# Shaping a minibinder against a Hymenobacter STAS/SEC14 domain-containing protein

Target sequence: MKLLLFDSPLFTLYHNPRHEWLHIEWRGIHTQQSVEEYCGMMLEAVRTTKSRKMLNDASEILDGWANVSQWLGEKFLPQLAMAGIESMALLNAMDWPARLCVQTMMLHVTEPNVRLFEFDEAIAARQWLDAA

Starting binder, 69 residues: MTNEEKLEELRKALEEAYNREGTVAEKRYLFRQVQYRLPQLLRLGSPDTEEFKDYWLSMGKRLLEENYQ

The two are predicted to dock like this:
């Protein structure tokens, strides 16, 4: 059972208290501003729920955010770790321009423990995250 | 229509989208129409769906690289 915290055409955020994780779904075209705004909501949710795990579903994201992909890896993900996130399962995008952005982000990740799964591997991602 | 027939339709549509003479925007639109249909079919997890996933990813990459120049 998961609790809806925020919902929009481009971004949905759930808290799953049974699995003790935050579940994010990204969709569509983004900008630097929209990514920063939604990342702020993720940080606030970590602090409010004290979640240590994230299921980050980027499978339906499109392009528009390449200019923040390095920042996401180098700066934002460490902020999530500082707030208490220990593990993130990330579902890769289907769309190749977005897959390049994910690739760039992943090259810069140091923390938390982020594991990339293909867009069609949601079951494996959930299983890994449960065991993490 | 069987899942195998649906996969073959998607394979043909992908080949048409890749080989189409047209603008980058037109090709990307057709490619994304195929893209949105994939997740349900790929959940089957058979060897044929895994082979198609690999084909899909390689064709999408080629389309990106060819249109980026």
């Amino acid at each position: 059972m998961k609790l809806l915290l925020f919902d929009s055409p481009l971004f949905t955020l759930y808290h799953n208290p049974r699995h003790e994780w935050l579940h994010i779904e990204w969709r569509g075209i983004h900008t630097q501003q929209s990514v920063e705004e939604y990342c702020g909501m993720m940080l606030e949710a970590v602090r409010t729920t004290k979640s240590r795990k994230m299921l980050n579903d980027a499978s339906e994201i499109l392009d528009g955010w390449a200019n923040v992909s390095q920042w996401l890896g180098e700066k934002f993900l460490p902020q999530l770790a500082m707030a208490g996130i220990e593990s993130m399962a990330l579902l890769n995008a289907m769309d190749w321009p977005a897959r390049l952005c994910v690739q760039t982000m992943m090259l810069h990740v140091t923390e938390p423990n982020v594991r990339l799964f293909e867009f069609d591997e949601a079951i494996a991602a959930r299983q890994w995250l449960d065991a993490a | 229509m069987t899942n195998e027939e649906k996969l073959e339709e998607l394979r043909k549509a992908l080949e048409e989208a890749y080989n189409r003479e047209g603008t980058v925007a037109e090709k990307r639109y057709l490619f994304r129409q195929v893209q949105y249909r994939l997740p349900q079919l790929l959940r089957l997890g058979s060897p044929d769906t895994e082979e198609f996933k690999d084909y899909w990813l390689s064709m999408g990459k080629r389309l990106l690289e060819e249109n980026y120049q």

The target site combines hydrophobic residues, including Met94, Trp96, Pro97 and Phe119, with the acidic loop residues Glu60, Asp63, Asp95, Glu118 and Asp120. The binder faces it with helices 2 and 3.

Structures and outcomes alike are computed, so a prediction rather than an assay decides each verdict. Every substitution is in the binder, and each variant is compared with the parent sequence, the best design so far.

## Around target Trp96 and the acidic loops

Q: If I introduce p.Gly60Phe, does predicted binding go down?

A: Yes, it drops steeply. Binder Gly60, in helix 3, just grazes target Trp96, and the variant has no reliable binding pose. Glycine has no side chain, so it may permit a close approach that a phenyl ring blocks.

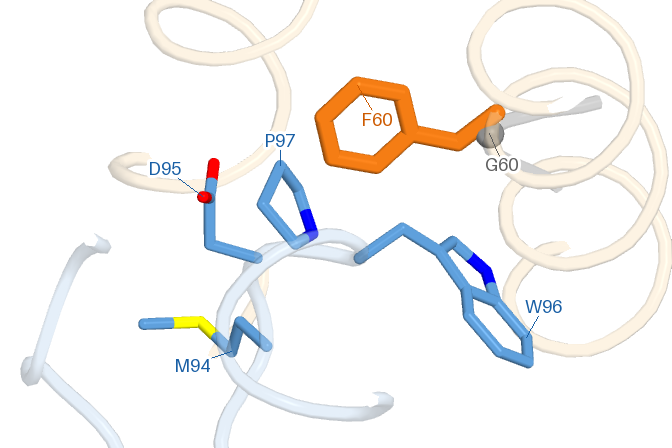
p.Gly60Phe is overlaid on the parent pose near target Met94, Asp95, Trp96 and Pro97, with the old residue gray, the new orange and the target's blue. These views use one predicted model apiece and draw its polar contacts as dashes; some don't hold up in repeat predictions, and the text doesn't count them.

Q: How does p.Arg32Glu + p.Gln35Glu + p.Leu64Gln fare against the parent sequence?

A: It is predicted to fare far worse. In the parent, Arg32 forms salt bridges with target Asp63 and Asp95, Gln35 rests against target Met94 and Asp95, and Leu64 covers target Trp96, Pro97 and Leu100. The variant cannot be placed with confidence, plausibly because acids now face acids and a hydrophobic contact turns polar.

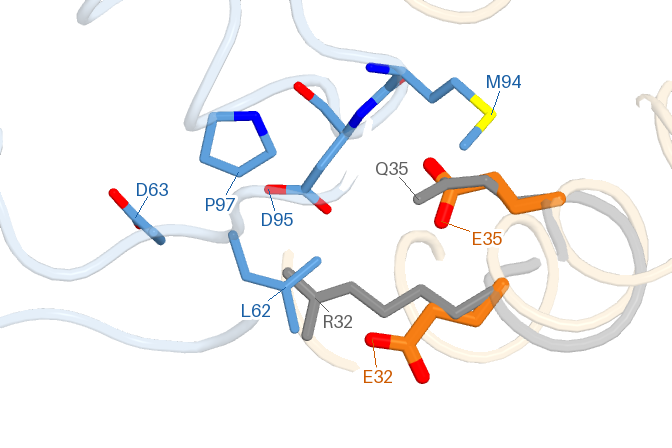
p.Gln35Glu and p.Arg32Glu are shown with target Leu62, Asp63, Met94, Asp95 and Pro97.

Q: Would you expect p.Arg28Lys + p.Gln35Met + p.Lys61Leu to help the binder engage?

A: No, it should hinder engagement. The parent's Arg28 pairs with target Asp63, its Gln35 meets target Met94 and Asp95, and its Lys61 lies against target Trp96. No dependable pose emerges, and no single substitution can be blamed.

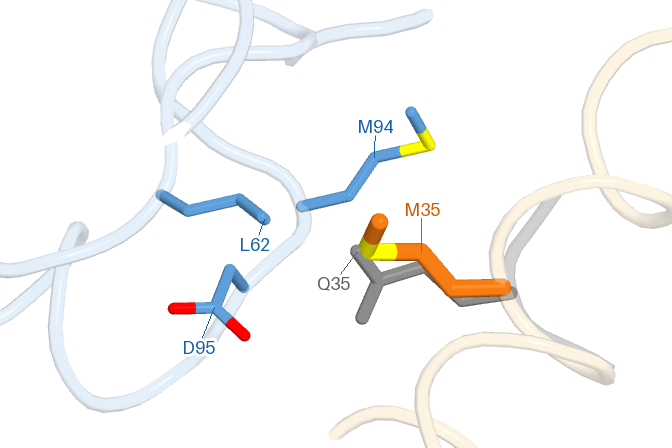
p.Gln35Met is shown with target Leu62, Met94 and Asp95.

Q: If I introduce p.Arg32Met + p.Gln35Met + p.Lys53Arg, does binding go down?

A: Yes, predicted binding falls sharply, and the pose becomes uncertain. Arginine keeps the charge that binder Lys53 offers target Asp120, but methionine cannot replace the salt bridges of binder Arg32 or the amide of Gln35. That lost polarity may contribute.

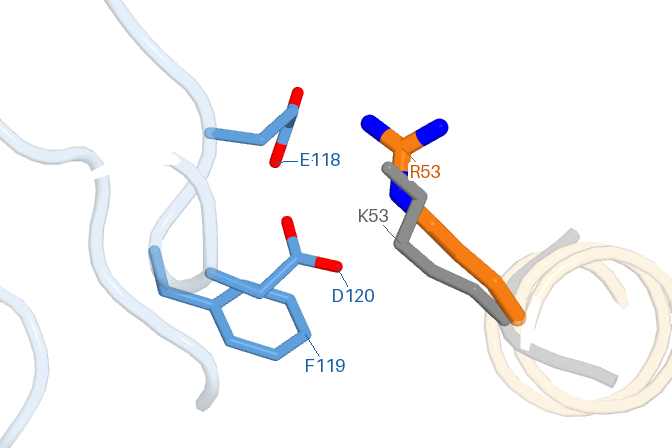
p.Lys53Arg is overlaid on the parent pose near target Glu118, Phe119 and Asp120.

Q: How does p.Pro39Ala + p.Leu64Ala fare?

A: It fares better in the prediction and becomes the parent sequence. Binder Pro39 touches target Met94, whereas Ala39 meets target Glu60; Ala64 only brushes target Trp96. Binder Arg43 gains a salt bridge to target Glu60, and binder Trp56 contacts target Met94 and hydrogen-bonds to its backbone. Meanwhile, binder Arg32 loses its bridge to target Asp95, and binder Leu57 its backbone hydrogen bond to target Trp96. Removing a proline may let helix 2 settle better, though neither substitution is tested alone.

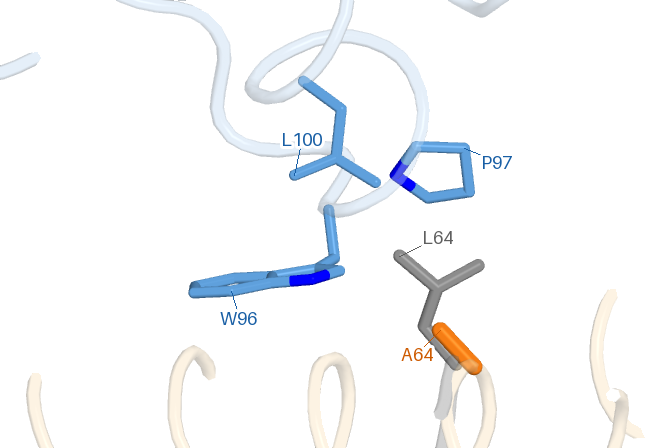
p.Leu64Ala is shown with target Trp96, Pro97 and Leu100.

## Along helix 3, from target Asp120 to Trp96

Q: Would you expect p.Thr49Tyr to help engagement?

A: No, it should hinder it severely. Binder Thr49 lightly touches target Asp120, and with tyrosine no trustworthy pose remains. The ring may be too bulky beside this loop.

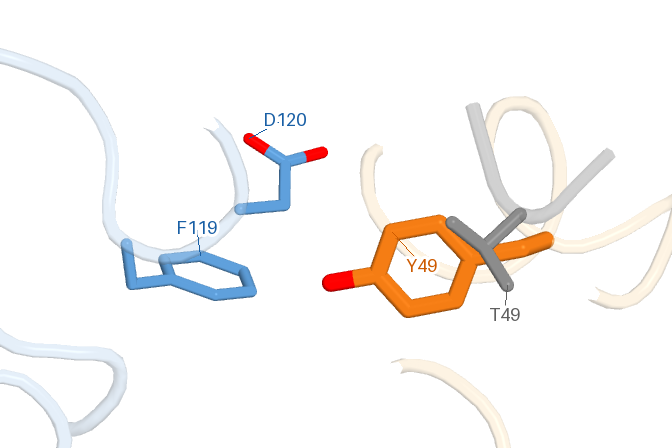
p.Thr49Tyr is shown with target Phe119 and Asp120.

Q: So if I introduce p.Gln40His + p.Trp56Phe + p.Ala64Met, does binding go down?

A: No, predicted binding goes up, and all three are carried forward. Binder Phe56 gives up tryptophan's hydrogen bond but contacts target Met94 and Phe119. Binder Met64 reaches across target Trp96 and Pro97, and binder Leu38 gains contact with target Phe119. Position 40 makes no lasting contact before or after, so fuller hydrophobic packing is a plausible explanation for the combined gain.

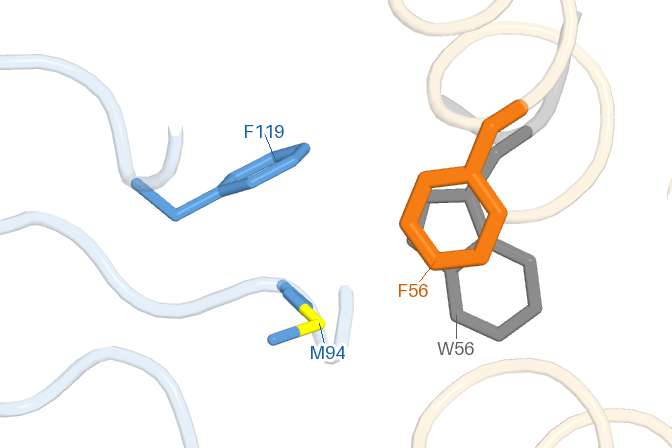
p.Trp56Phe is shown with target Met94 and Phe119.

Q: How does p.Glu26Gln + p.Gly60Phe compare with this parent?

A: It is predicted to fare far worse, with no settled pose. Binder Glu26 has no stable target contact, while Gly60 still skims target Trp96. Crowding at position 60 is the likelier cause.

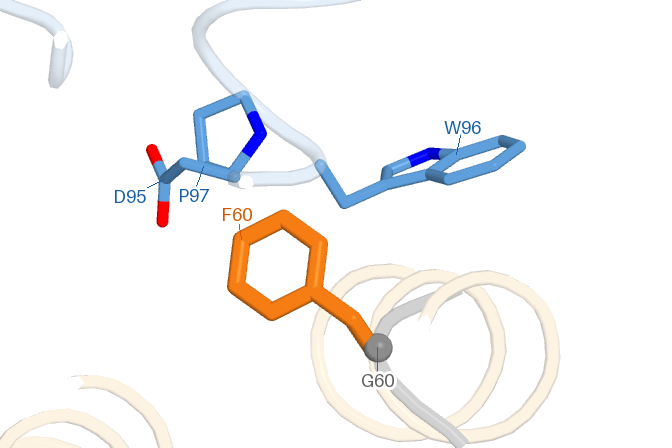
p.Gly60Phe is overlaid on the parent pose near target Asp95, Trp96 and Pro97.

Q: Would you expect p.Thr49Tyr + p.Gly60Phe + p.Lys61Leu to help?

A: No, it should greatly hinder engagement. In this parent, Thr49 hydrogen-bonds to target Asp120, while Gly60 and Lys61 face target Trp96. The variant's placement is unreliable, consistent with the earlier result for each aromatic substitution alone.

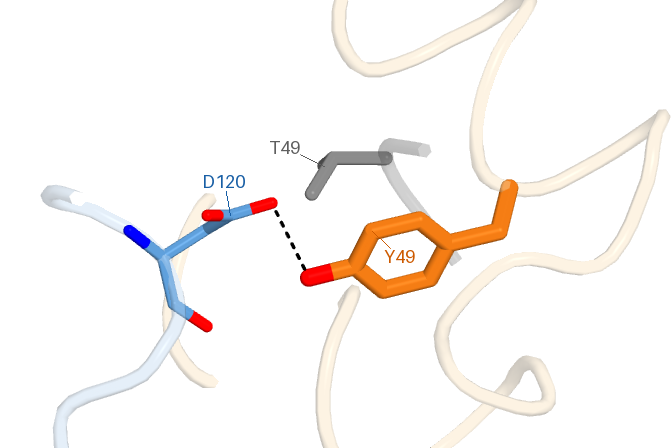
p.Thr49Tyr is shown with target Asp120.

Q: If I introduce p.Gly60Phe alone into this parent, does binding go down?

A: Yes, modelled binding plunges, and again no clear pose forms. The substitutions carried forward apparently open no extra room beside target Trp96.

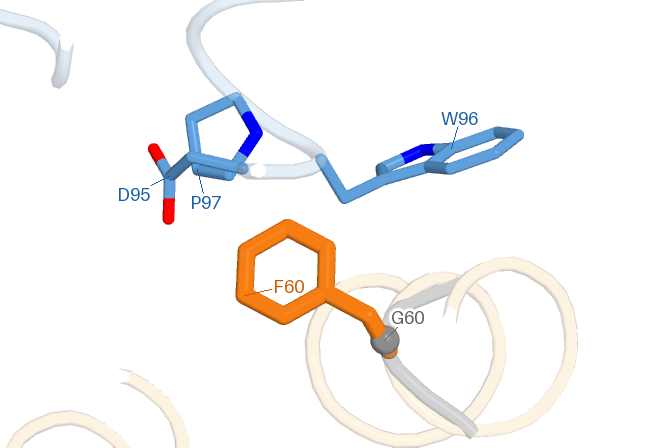
p.Gly60Phe is laid onto the parent pose beside target Asp95, Trp96 and Pro97.

Q: Could you describe how p.Lys61Ile fares?

A: It is predicted to fare far worse. Binder Lys61 leans on target Trp96, whereas the isoleucine variant has no convincing pose. Lysine's long, flexible chain can lie along an aromatic ring, and a shorter, branched residue may be unable to copy that.

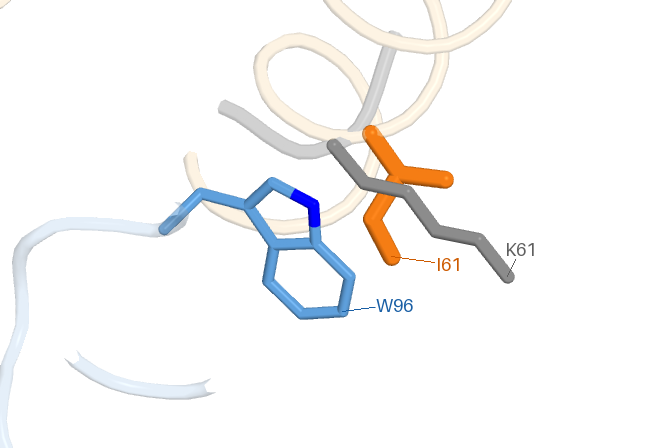
p.Lys61Ile is shown with target Trp96.

Q: Would you expect p.Met59Gln to help the binder engage?

A: No, it should be a large setback. Neither residue at binder position 59 steadily touches the target, so direct contacts do not explain this. Elsewhere, binder Leu57 loses contact with target Trp96, and binder Glu50 approaches the like-charged target Asp120, perhaps reflecting a shift of helix 3.

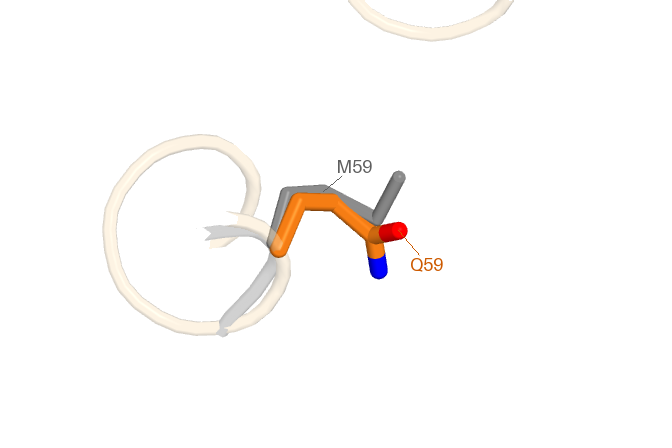
p.Met59Gln is shown with no target residue near enough to draw.

## Around target Met94 and its flanks

Q: If I introduce p.Gln35Phe, does binding go down?

A: Yes, predicted binding drops a long way. Binder Gln35 contacts target Met94 and Asp95, but phenylalanine keeps only Met94, and binder Leu57 loses target Trp96. A polar amide probably suits this partly acidic spot better than a ring.

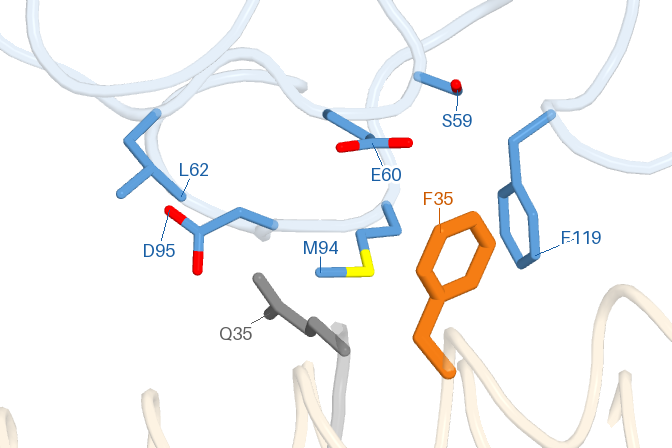
p.Gln35Phe is shown with target Ser59, Glu60, Leu62, Met94, Asp95 and Phe119.

Q: How does p.Gln35Val fare against the parent sequence?

A: It fares worse in the prediction. Valine also keeps target Met94 and loses Asp95. Binder Met64 gains target Leu100, but binder Leu38 loses target Phe119. Since a small hydrophobic residue also falls short, glutamine's reach and polarity may both matter.

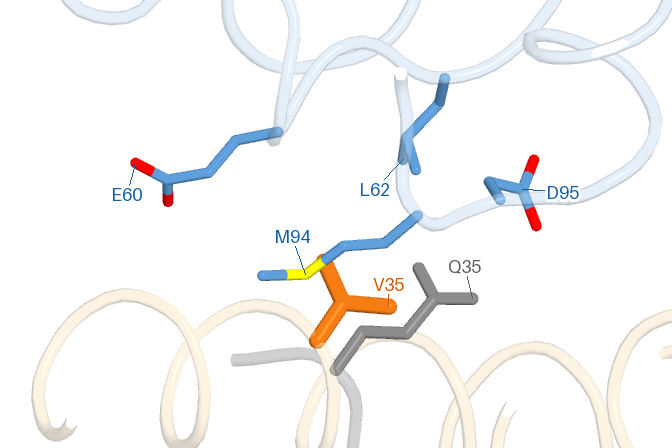
p.Gln35Val is shown with target Glu60, Leu62, Met94 and Asp95.

Q: Would you expect p.Glu9Ala + p.Gly60Phe + p.Glu66Asp to help?

A: No, it should strongly hinder engagement, leaving the pose unresolved. Binder Glu9, in helix 1, and Glu66, in helix 3, lack persistent target contacts. Replacing the glycine beside target Trp96 could alone account for the result.

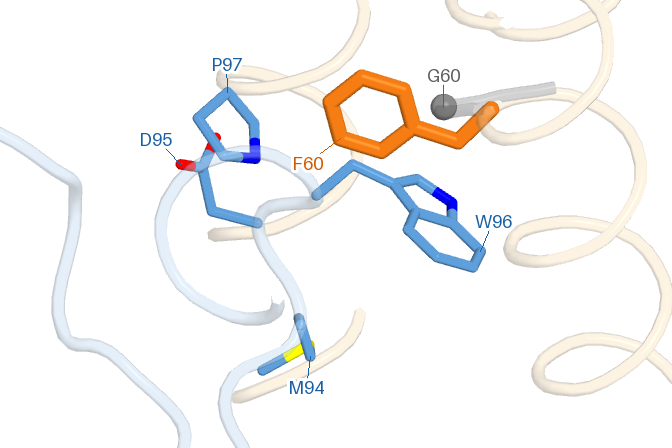
p.Gly60Phe is shown with target Met94, Asp95, Trp96 and Pro97.

Q: If I introduce p.Leu38Phe, does binding go down?

A: No, predicted binding goes up, and this becomes the parent sequence. Both residues contact target Met94 and Phe119, but the larger ring probably fills that space better. Binder Gln35 gains a hydrogen bond to the target Asp95 backbone, and binder Lys53 reaches target Glu118. The gain comes despite binder Thr49 losing its hydrogen bond to target Asp120, binder Glu50 nearing that same acid, and binder Phe56 leaving target Phe119.

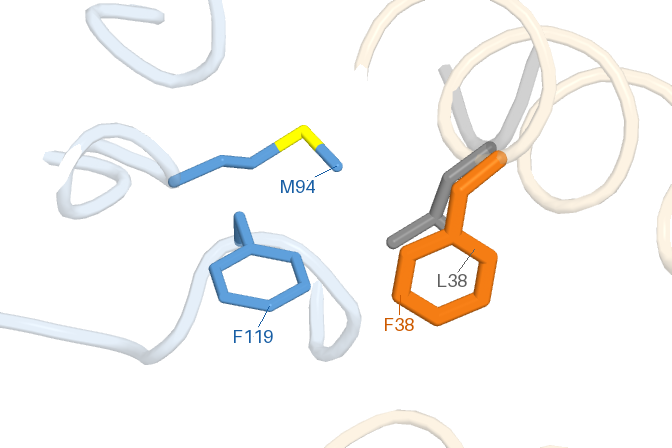
p.Leu38Phe is shown with target Met94 and Phe119.

Q: How does p.Arg28Ala + p.Phe38Leu + p.Met64Tyr fare?

A: It is predicted to fare far worse. The parent's Arg28 now pairs with target Asp95 and rests on target Pro97, and alanine does neither. Binder Leu38 keeps its partners but undoes the previous substitution, and the new Gln35 and Lys53 contacts vanish. Binder Tyr64 adds target Leu100, though its own effect is unknown.

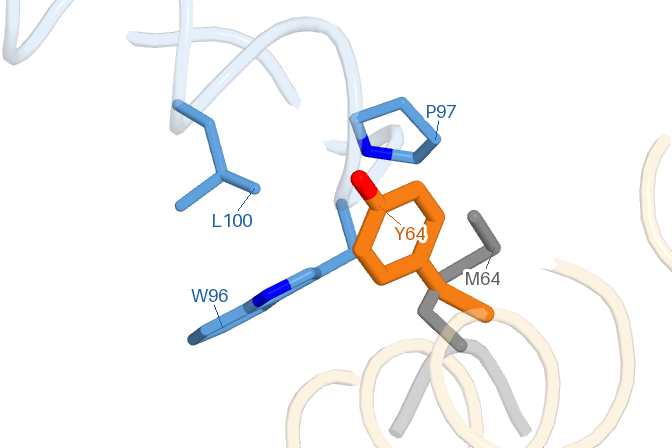
p.Met64Tyr is shown with target Trp96, Pro97 and Leu100.

Q: Would you expect p.Gln35Phe + p.Lys61Arg to help engagement?

A: No, it should hinder it greatly. Binder Phe35 touches target Glu60, Leu62 and Met94 but forfeits the hydrogen bond to Asp95. Binder Arg61 still meets target Trp96, while binder Lys53 loses target Glu118. The earlier result for p.Gln35Phe alone points toward position 35.

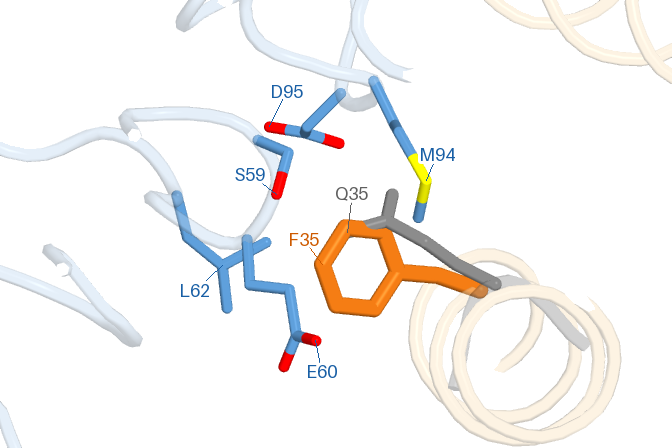
p.Gln35Phe is shown with target Ser59, Glu60, Leu62, Met94 and Asp95.

Q: If I introduce p.Arg28Leu + p.Glu50Ile + p.Leu57Tyr, does binding go down?

A: Yes, computed binding falls steeply, and no credible pose remains. Replacing binder Glu50 removes a like charge near target Asp120, but binder Leu28 cannot form a salt bridge. Tyrosine may also crowd the space that binder Leu57 fills among target Trp96, Arg99 and Phe119. These effects cannot be separated.

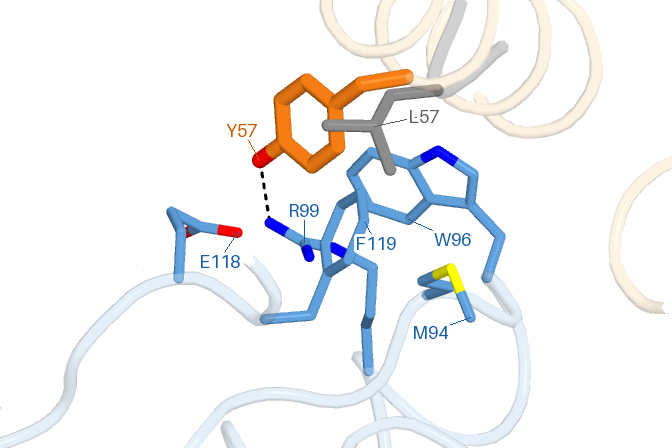
p.Leu57Tyr is shown with target Met94, Trp96, Arg99, Glu118 and Phe119.

## The whole interface

The best design carries p.Leu38Phe + p.Pro39Ala + p.Gln40His + p.Trp56Phe + p.Leu64Met. It is predicted to fare far better than the start, with a confidently modelled interface.

Final sequence: MTNEEKLEELRKALEEAYNREGTVAEKRYLFRQVQYRFAHLLRLGSPDTEEFKDYFLSMGKRLMEENYQ

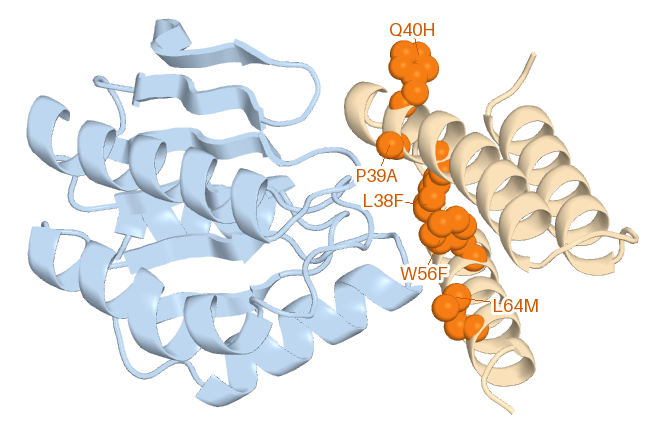
The final complex shows the target in pale blue and the binder in pale orange, with side chains that differ from the start as orange spheres.

The predictions favor a hydrophobic center: binder Phe38 and Phe56 on target Met94, binder Phe38, Leu42 and Leu57 on target Phe119, and binder Leu57, Met64 and the long chain of Lys61 around target Trp96. Alanine at binder position 39 accompanies this arrangement, although among the retained substitutions only p.Leu38Phe shows its benefit in isolation.

Around that center, they favor polar partners for the acidic loops. Binder Arg28, Arg43 and Lys53 pair with target Asp95, Glu60 and Asp120 respectively, and binder Gln35 hydrogen-bonds to the target Asp95 backbone.

In the binder, they also favor keeping Gly60 and Met59, despite little or no direct contact, and avoiding aromatic bulk at 49 or 60, hydrophobic replacements at 35 and isoleucine at 61. Removing the positive charge at 28 or 32 also looks unfavorable, though that evidence comes only from combined substitutions.